# Side-chain substitutions in an antibody Fv against a DUF4160 protein

The starting design was an antibody Fv modelled against a bacterial DUF4160 domain-containing protein. All structures and binding effects described here were computed, and would need experiments to confirm them.

Target: MPAITRFRGLNIGIYTADHRPAHVHVEGAGLLIVFYLNCWTGPVAIRESYGANSKTEKQVANFLNENLQLLCTAWENFHGDPT

Starting design: VH: QVQLVQSGAEVKKPGSSVKVSCKASGGTSSSYLVGWVRQAPGQGLEWVGSVPPSLGITNYARKFQGRVTITADKSSNIAYMELTSLRFEDTAVYYCARGTGPGDPYGGGGGYQDFDVWGQGTTVTVSS VL: QSALTQPPSASGSPGQSVTISCTGTYNDIGGTNAVSWYQQHAGKVPKLMIFEASIRASGVPDRFSGSKSGNTASLTVSGLQAEDEADYYCSSFNTEEKELVFGGGTKLTVL

Backbone model:
């Protein structure tokens, strides 16, 4: 999984063999969260969450929303139209 | 190519415990989630719990919280489900199942709990 | 454990189309595309047919299709064949409860 960016030591990445709708994987520190991006306007939404509490989920979601253009562009580069 | 082989049928008394094993072959347990799903006779599918890849953290259905323990041994590719304080209504076939996981190079591409490989099932009968 | 609501039975004649519904809450269905469908023939293990509401699993014929509207997901089997006679289960991940939830199942009969 190529990491697109990081947040507090968590890797945020997109798998090259994956499917729509556009989403990112957040991995590290004993947690795994999958977010739908809802490109290009957001907001991001949780698809799956393991090992994270609500506070961490919200902090990650806020970071992803702030970086949505970067993430949606990265998805588009791997998989085409993110909508 | 991945196969899940489960331990054999069990007959148990109420109040006892059962531990079912699930061995994966043709792949690695560190790359996918193992889930446990049961089916009582004539009934539907019911999720028991899951072990996500590489985390050691388990999610249990609230119904089983406090009575179930799900573990995985990465070195042997074996997952386990232990259910304690057995009741008559725990009589069911217990399946282990693999989520495909994202980035499967063979094009599976499903989510962690999209179960595309199932074990053969382990019948647990609780009777006095 | 919450259950998704499915009709207990459905039927159709060979060549016809049948649609099976799966209804939950916003946290079950409405707010997510992570809805899956499983086929289970009598005495067999379940088989994944549809994931992400509408994506067919590998090897699944295109006469099986999935869709979602509001809090209801649907599985449509077109060109119904005798071998489609089976039990069908929907599932979703409830993000508030952090539980995987199955529907009660639908027995599909081919007449």
């Amino acid at each position: 999984m190529p990491a697109i960016t990081r947040f507090r030591g968590l890797n945020i990445g997109i798998y090259t063999a994956d499917h729509r709708p556009a989403h990112v994987h957040v991995e590290g520190a004993g947690l795994l969260i999958v977010f739908y991006l809802n490109c290009w306007t957001g907001p991001v939404a949780i698809r799956e969450s393991y090992g994270a509490n609500s506070k961490t989920e919200k902090q990650v979601a806020n970071f992803l929303n702030e970086n949505l253009q970067l993430l949606c562009t990265a998805w588009e580069n791997f998989h085409g139209d993110p909508t | 190519q991945v196969q899940l082989v489960q331990s054999g049928a069990e007959v148990k008394k109420p109040g006892s415990s059962v531990k079912v094993s699930c061995k994966a072959s043709g792949g690695t347990s560190s790359s996918y989630l193992v889930g446990w799903v049961r089916q009582a006779p004539g009934q539907g599918l019911e999720w028991v719990g899951s072990v996500p890849p590489s985390l050691g953290i388990t999610n249990y259905a609230r119904k089983f919280q406090g009575r179930v323990t799900i573990t995985a041994d990465k070195s042997s590719n074996i997952a386990y489900m232990e259910l304690t304080s057995l009741r008559f209504e725990d009589t069911a076939v217990y399946y282990c199942a693999r989520g495909t996981g994202p980035g499967d190079p063979y094009g599976g591409g499903g989510g962690y709990q999209d179960f595309d490989v199932w074990g053969q099932g382990t019948t647990v009968t609780v009777s006095s | 454990q919450s259950a998704l609501t499915q009709p207990p039975s459905a039927s159709g004649s060979p060549g016809q189309s049948v649609t099976i519904s799966c209804t939950g809450t916003y946290n079950d269905i409405g707010g997510t595309n992570a809805v899956s469908w499983y086929q289970q023939h009598a005495g067999k293990v379940p088989k994944l047919m549809i994931f992400e509401a509408s994506i067919r699993a590998s090897g699944v014929p295109d006469r099986f299709s999935g869709s979602k509207s509001g809090n209801t997901a649907s599985l449509t089997v077109s060109g119904l064949q005798a071998e489609d006679e089976a039990d069908y289960y929907c599932s979703s991940f409830n993000t508030e409860e952090k539980e995987l939830v199955f529907g009660g199942g639908t027995k599909l009969t081919v007449l």

Numbering runs sequentially along each chain. Binder residues are marked heavy or light, and unmarked residues belong to the target.

CDR-H3 lay across the target's strands, with heavy P102 against Y15 and H25, and heavy Y112 against L32, V34, E48 and Y50. CDR-H2 also covered Y50. Heavy D114 and light E52 formed salt bridges with R47, while in CDR-L3, light F93 met E48, light T95 met I46 and light K98 paired with E57.

Each trial was compared with the reference, the best design up to that point.

## Heavy G103W and heavy G111N

These CDR-H3 substitutions were predicted to be deleterious. The tryptophan lay against Y15, but the glycine's backbone hydrogen bond to A17 disappeared. The asparagine hydrogen-bonded to H19 and rested on R47, while heavy Y112 left Y50. The new contacts may not have repaid the disturbance to the loop.

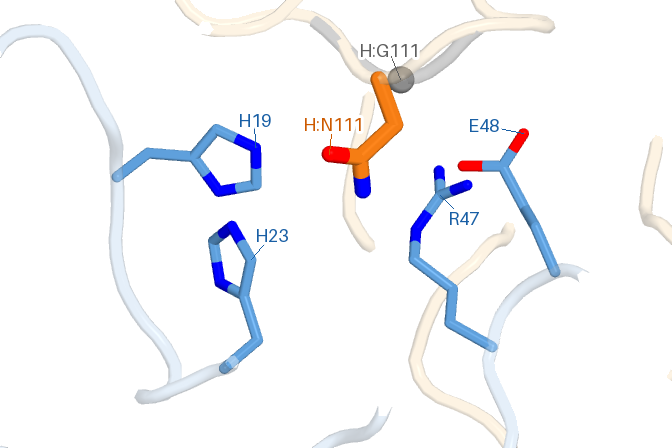
Heavy G111N near H19, R47 and E48, with the old side chain gray, the new one orange and target residues blue. These views use one predicted model apiece and draw its polar contacts as dashes; the text goes by what most predictions agree on, which may be fewer bonds.

## Heavy G110L and light T32K

The calculation treated this pair as neutral. Heavy G110 had grazed H19 and R47, and leucine found no lasting partner. In CDR-L1, lysine reached further than threonine and lay along Y36 and A45, without evident benefit.

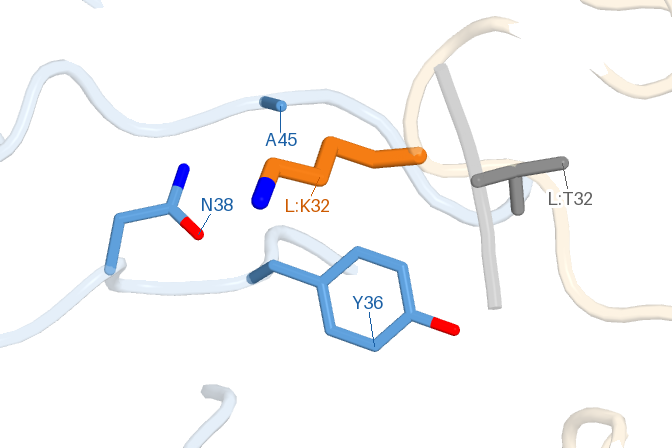
Light T32K beside Y36, N38 and A45.

## Heavy P52I and heavy G111T

Together these were predicted to stabilize the complex, and they entered the reference. In CDR-H2, isoleucine kept proline's contact with Y50, while threonine settled against R47 and E48, which glycine had only brushed. Light I55 lost H19. A branched hydrocarbon plausibly suited the tyrosine ring, although either substitution could have supplied the gain.

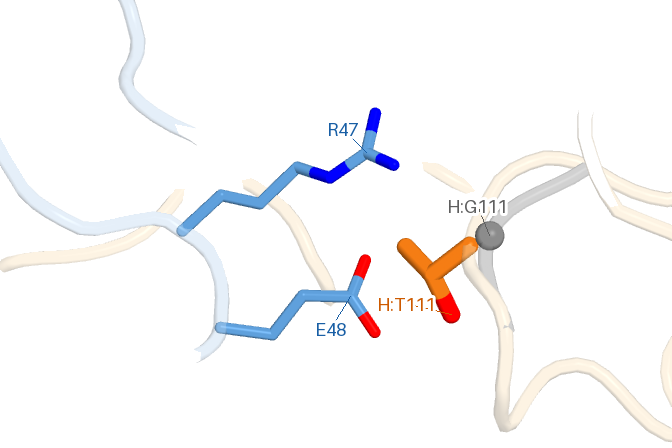
Heavy G111T next to R47 and E48.

## Heavy I52V and heavy P102I

This combination was expected to hurt. Valine, a carbon shorter than isoleucine, lost Y50 and only skimmed L32. Replacing the proline preserved contact with Y15 but gave up H25. Both substitutions thus withdrew from an aromatic ring, which probably outweighed new light-chain contacts with H19 and P21.

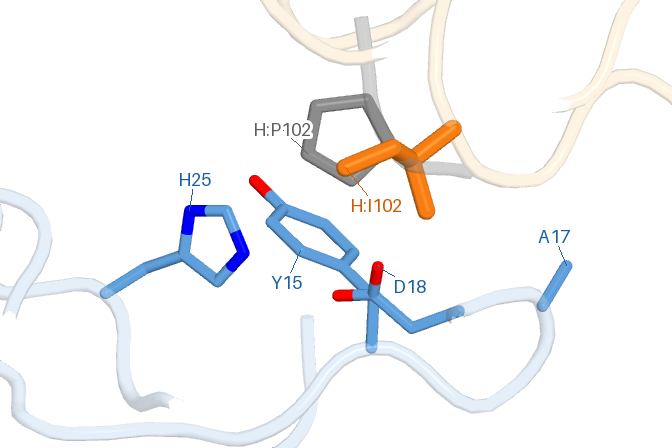
Heavy P102I among Y15, A17, D18 and H25.

## Heavy I57T and light F51V

These were predicted to be harmless, though no improvement. In CDR-H2, threonine retained Y50 and exchanged contact with G51 for a hydrogen bond to the G30 backbone. In the light framework, valine fell short of H19, which phenylalanine had touched. Gains and losses may have cancelled.

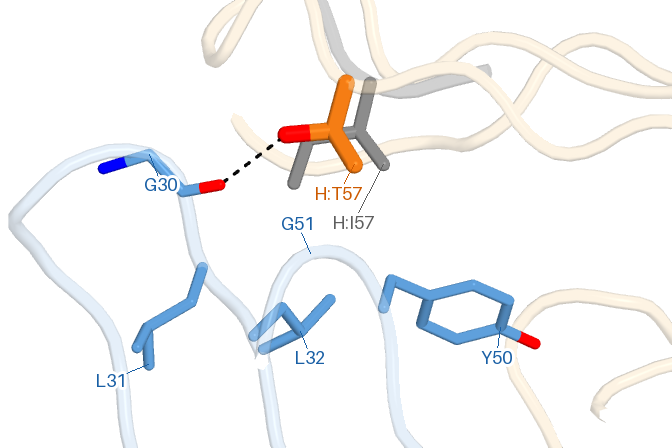
Heavy I57T with G30, L31, Y50 and G51.

## Heavy T111V and light N33H

The calculation disfavored this pair. Valine resembles threonine without its hydroxyl, yet it left R47 and E48 for L32. In CDR-L1, histidine made less contact with Y36 than asparagine had. Heavy P102 also lost H25, and heavy Y112 its backbone hydrogen bond to E48, suggesting that CDR-H3 had shifted.

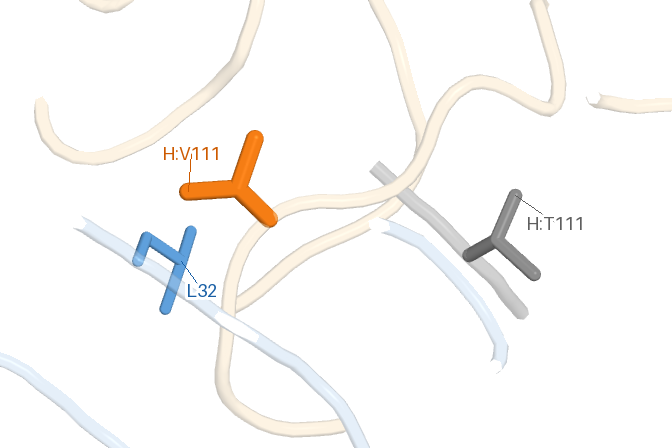
Heavy T111V near L32, with the earlier binder superimposed on the new pose.

## Heavy L55K and heavy G110M

These substitutions were predicted to be beneficial and were carried forward. In CDR-H2, lysine leaned on L32, which leucine had scarcely reached. Methionine gave up the glycine's backbone hydrogen bond to H19 and only grazed R47. The gain may have come from the lysine's long aliphatic stem or from added light-chain packing on H19, P21 and R47.

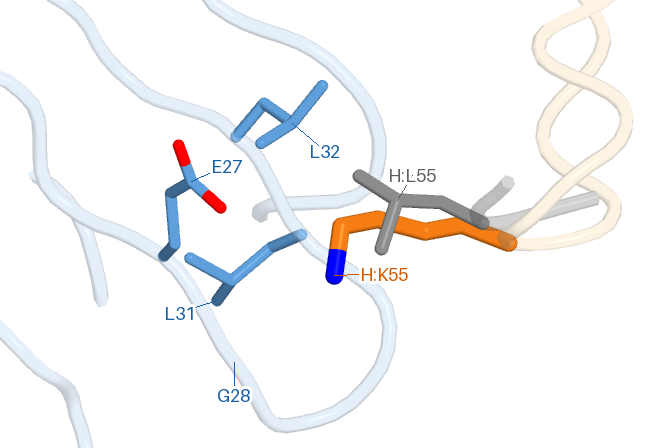
Heavy L55K beside E27, G28, L31 and L32.

## Heavy G109L and light T32A

This pair was predicted to be severely harmful, and no reliable pose emerged. In the reference, the glycine backbone had hydrogen-bonded to D18 and the threonine to Y36. Leucine may have crowded a tight part of CDR-H3, and alanine has no hydroxyl to offer.

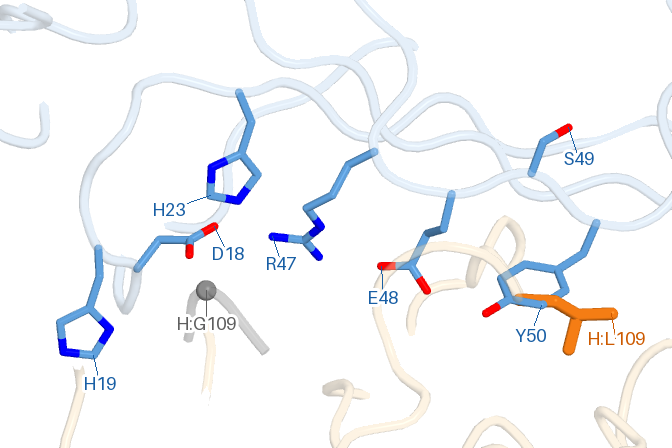
Heavy G109L near D18, H19 and R47, with the variant placed on the earlier pose.

## Heavy Y112N and light I55Q

The predicted effect was neutral. Asparagine lost the tyrosine's contact with L32, but kept Y50 and the backbone hydrogen bond to E48, and added another bond to that glutamate. In CDR-L2, glutamine largely released H19. Polar bonding apparently could stand in for some aromatic packing.

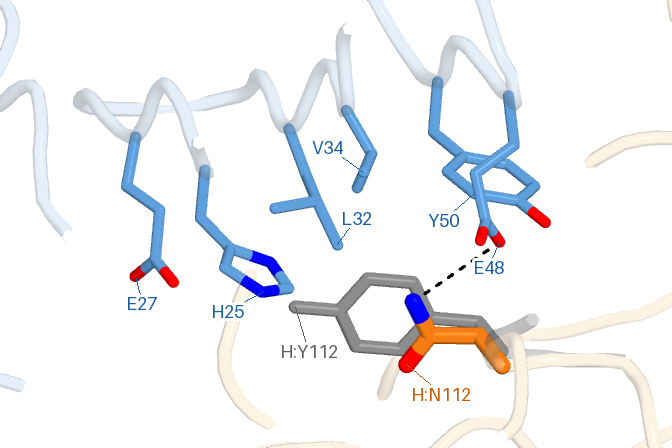
Heavy Y112N among L32, V34, E48 and Y50.

## Heavy I52T and light I55L

These were expected to hurt badly, and the complex could not be modelled with confidence. The heavy isoleucine had covered L32 and Y50, and the light one H19. Since light position 55 had accepted glutamine, the likelier cause was the small, polar threonine on a hydrophobic patch.

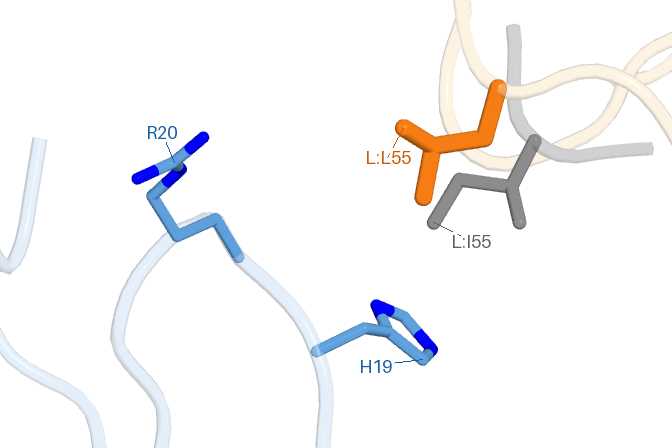
Light I55L next to H19 and R20.

## Heavy G103W and light N33V

The calculation strongly disfavored this combination and gave no dependable pose. The glycine had lain just within reach of Y15 and A17, while the asparagine had touched P21 and hydrogen-bonded through its backbone to Y36. Each position had now appeared in two unfavorable pairs, so neither substitution could be singled out.

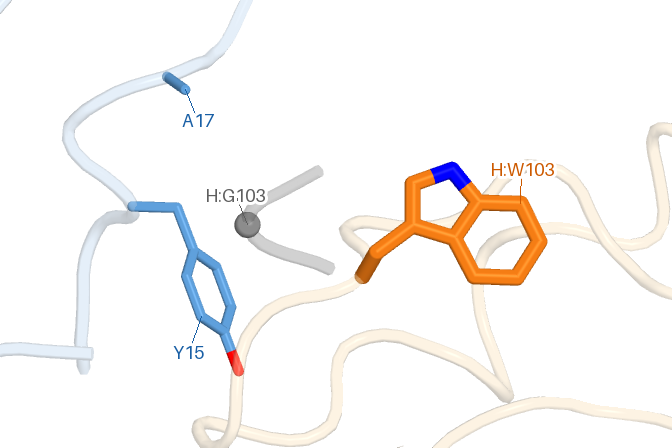
Heavy G103W near Y15 and A17, with the variant overlaid on the earlier pose.

## Heavy I52L and heavy P102Y

This pair was predicted to destabilize the complex greatly, leaving its pose uncertain. Leucine branches differently from the isoleucine that had fitted L32 and Y50. Tyrosine is bulkier than the proline that had met Y15 and H25, and restrains the backbone less. Either mismatch could have been responsible.

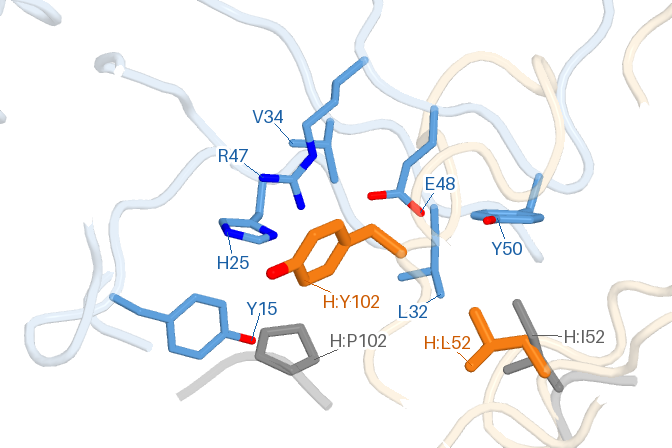
Heavy P102Y and heavy I52L near Y15, H25, L32 and Y50, with the variant set on the earlier pose.

## Heavy T111G and heavy Q113S

The calculation favored these substitutions, and both joined the reference. Restoring glycine gave up the threonine's packing on E48. Serine, however, hydrogen-bonded to Y50 and, through its backbone, to E48, both of which glutamine had only skimmed. Heavy K55 gained a salt bridge with E27, and heavy P102 reached H23 and V34, although light N33 lost P21 and Y36. Smaller side chains seemed to let CDR-H3 sit closer.

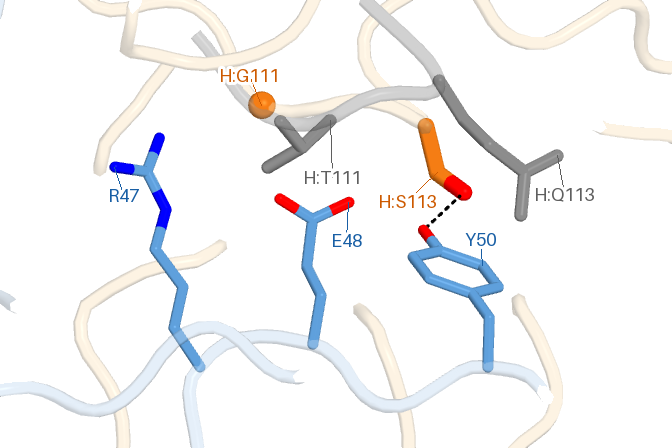
Heavy Q113S and heavy T111G alongside R47, E48 and Y50.

## Heavy I52L and light F93Y

Here the predicted effect was strongly deleterious. Leucine moved off Y50 onto L32, and heavy P102 lost H23 and V34. The tyrosine kept phenylalanine's contacts with E48 and Y50 and hydrogen-bonded to the S49 backbone. Because leucine had also featured in an earlier large setback, it was the more plausible cause.

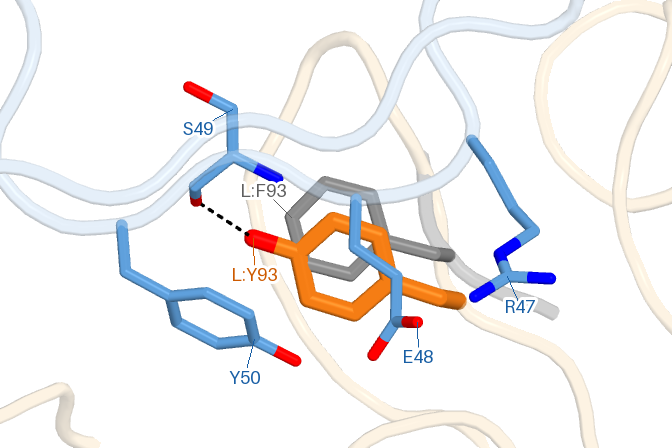
Light F93Y against E48, S49 and Y50.

## Heavy S31N and light T95V

These were expected neither to help nor to hurt. In CDR-H1, asparagine hydrogen-bonded to E27 and touched L32, where serine had lacked a stable partner. Valine preserved the threonine's contact with I46. Small losses elsewhere, including the bond from light K98 to S54, may have offset the additions.

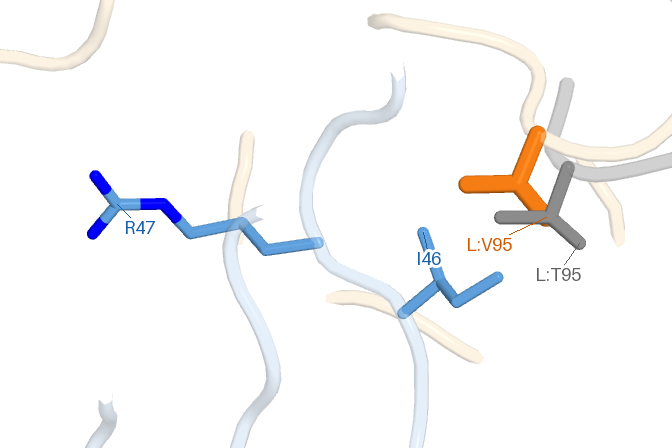
Light T95V beside I46 and R47.

## Heavy M110E and light T95M

This pair was predicted to be very harmful. Glutamate approached R47 without forming a salt bridge, and the light methionine still met I46. Heavy G109 lost its backbone bond to R47, and light F93 lost E48 and S49. An unpaired charge, or extra length that displaced CDR-L3, could account for this.

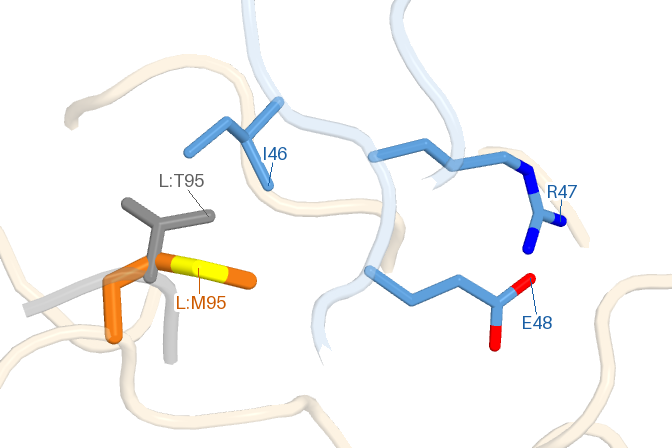
Light T95M near I46, R47 and E48.

## Heavy L33Y and heavy P102H

The calculation disfavored these by a wide margin. In CDR-H1, tyrosine stayed on Y50 as leucine had. Histidine, however, abandoned the proline's site on H23, H25 and V34 for Y15. The hydrogen bonds from heavy G109 to R47 and heavy S113 to Y50 also vanished, as though CDR-H3 had been unseated.

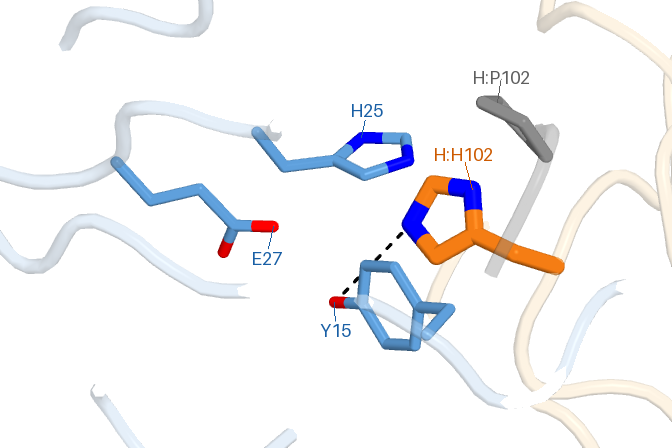
Heavy P102H near Y15, H25 and E27, with the earlier binder superimposed on the new pose.

## Heavy D114W and light T95L

These were predicted to destabilize the complex markedly. Tryptophan rested on R47, which the aspartate by then hardly touched, and leucine kept I46. Heavy P102 again slid from H23, H25 and V34 to Y15. Added bulk at either position may have displaced the binder, and a negative charge near the arginine was also lost.

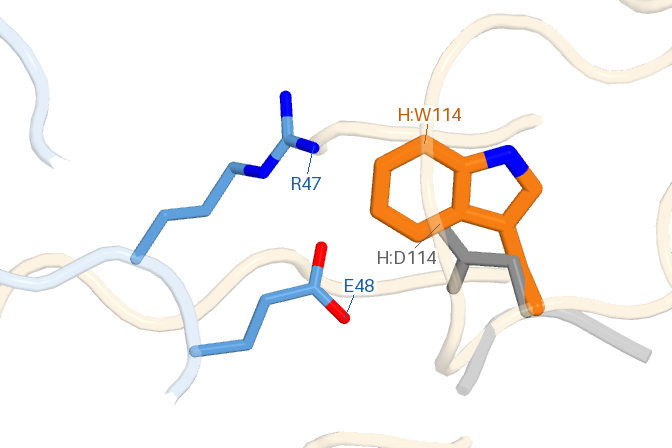
Heavy D114W next to R47 and E48.

## What the target wants from a binder

The best design combined heavy P52I, L55K, G110M and Q113S with the original light chain. It was predicted to bind far better than the start, with moderate confidence in the modelled interface.

Final design: VH: QVQLVQSGAEVKKPGSSVKVSCKASGGTSSSYLVGWVRQAPGQGLEWVGSVIPSKGITNYARKFQGRVTITADKSSNIAYMELTSLRFEDTAVYYCARGTGPGDPYGGGMGYSDFDVWGQGTTVTVSS VL: QSALTQPPSASGSPGQSVTISCTGTYNDIGGTNAVSWYQQHAGKVPKLMIFEASIRASGVPDRFSGSKSGNTASLTVSGLQAEDEADYYCSSFNTEEKELVFGGGTKLTVL

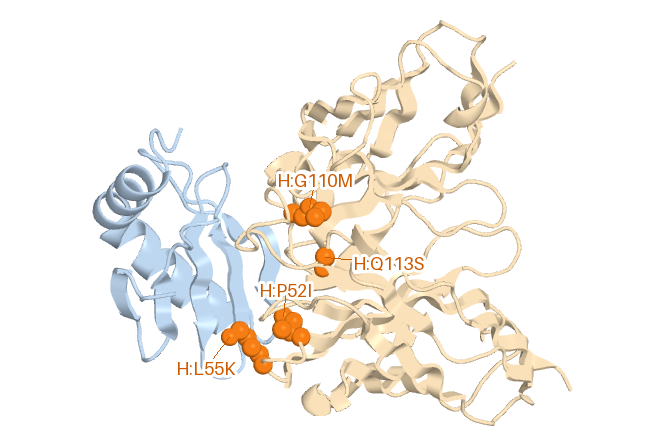
The final complex, with the target pale blue, the binder pale orange and side chains that differ from the start as orange spheres.

Because substitutions came in pairs, preferences at single positions remain inferences. The predictions favored covering Y50 with aliphatic side chains from heavy L33, I52 and I57, flanked by light F93 and heavy Y112, where asparagine was also tolerated. They favored a compact proline at heavy 102 against H23, H25 and V34, and a small hydroxyl-bearing residue at heavy 113, bonding to E48 and Y50. Complementary charges completed the site: heavy K55 with E27, light E52 with R47 and light K98 with E57.

The predictions went against variants that replaced heavy I52 or P102, even conservatively, or put bulk in place of heavy G103, G109 or D114. The same held for replacing light N33 or placing glutamate at heavy 110. Against I46, they preferred threonine or valine at light 95 to longer side chains. Throughout, a new local contact seemed to be worth less than keeping CDR-H3 seated on the target's strands.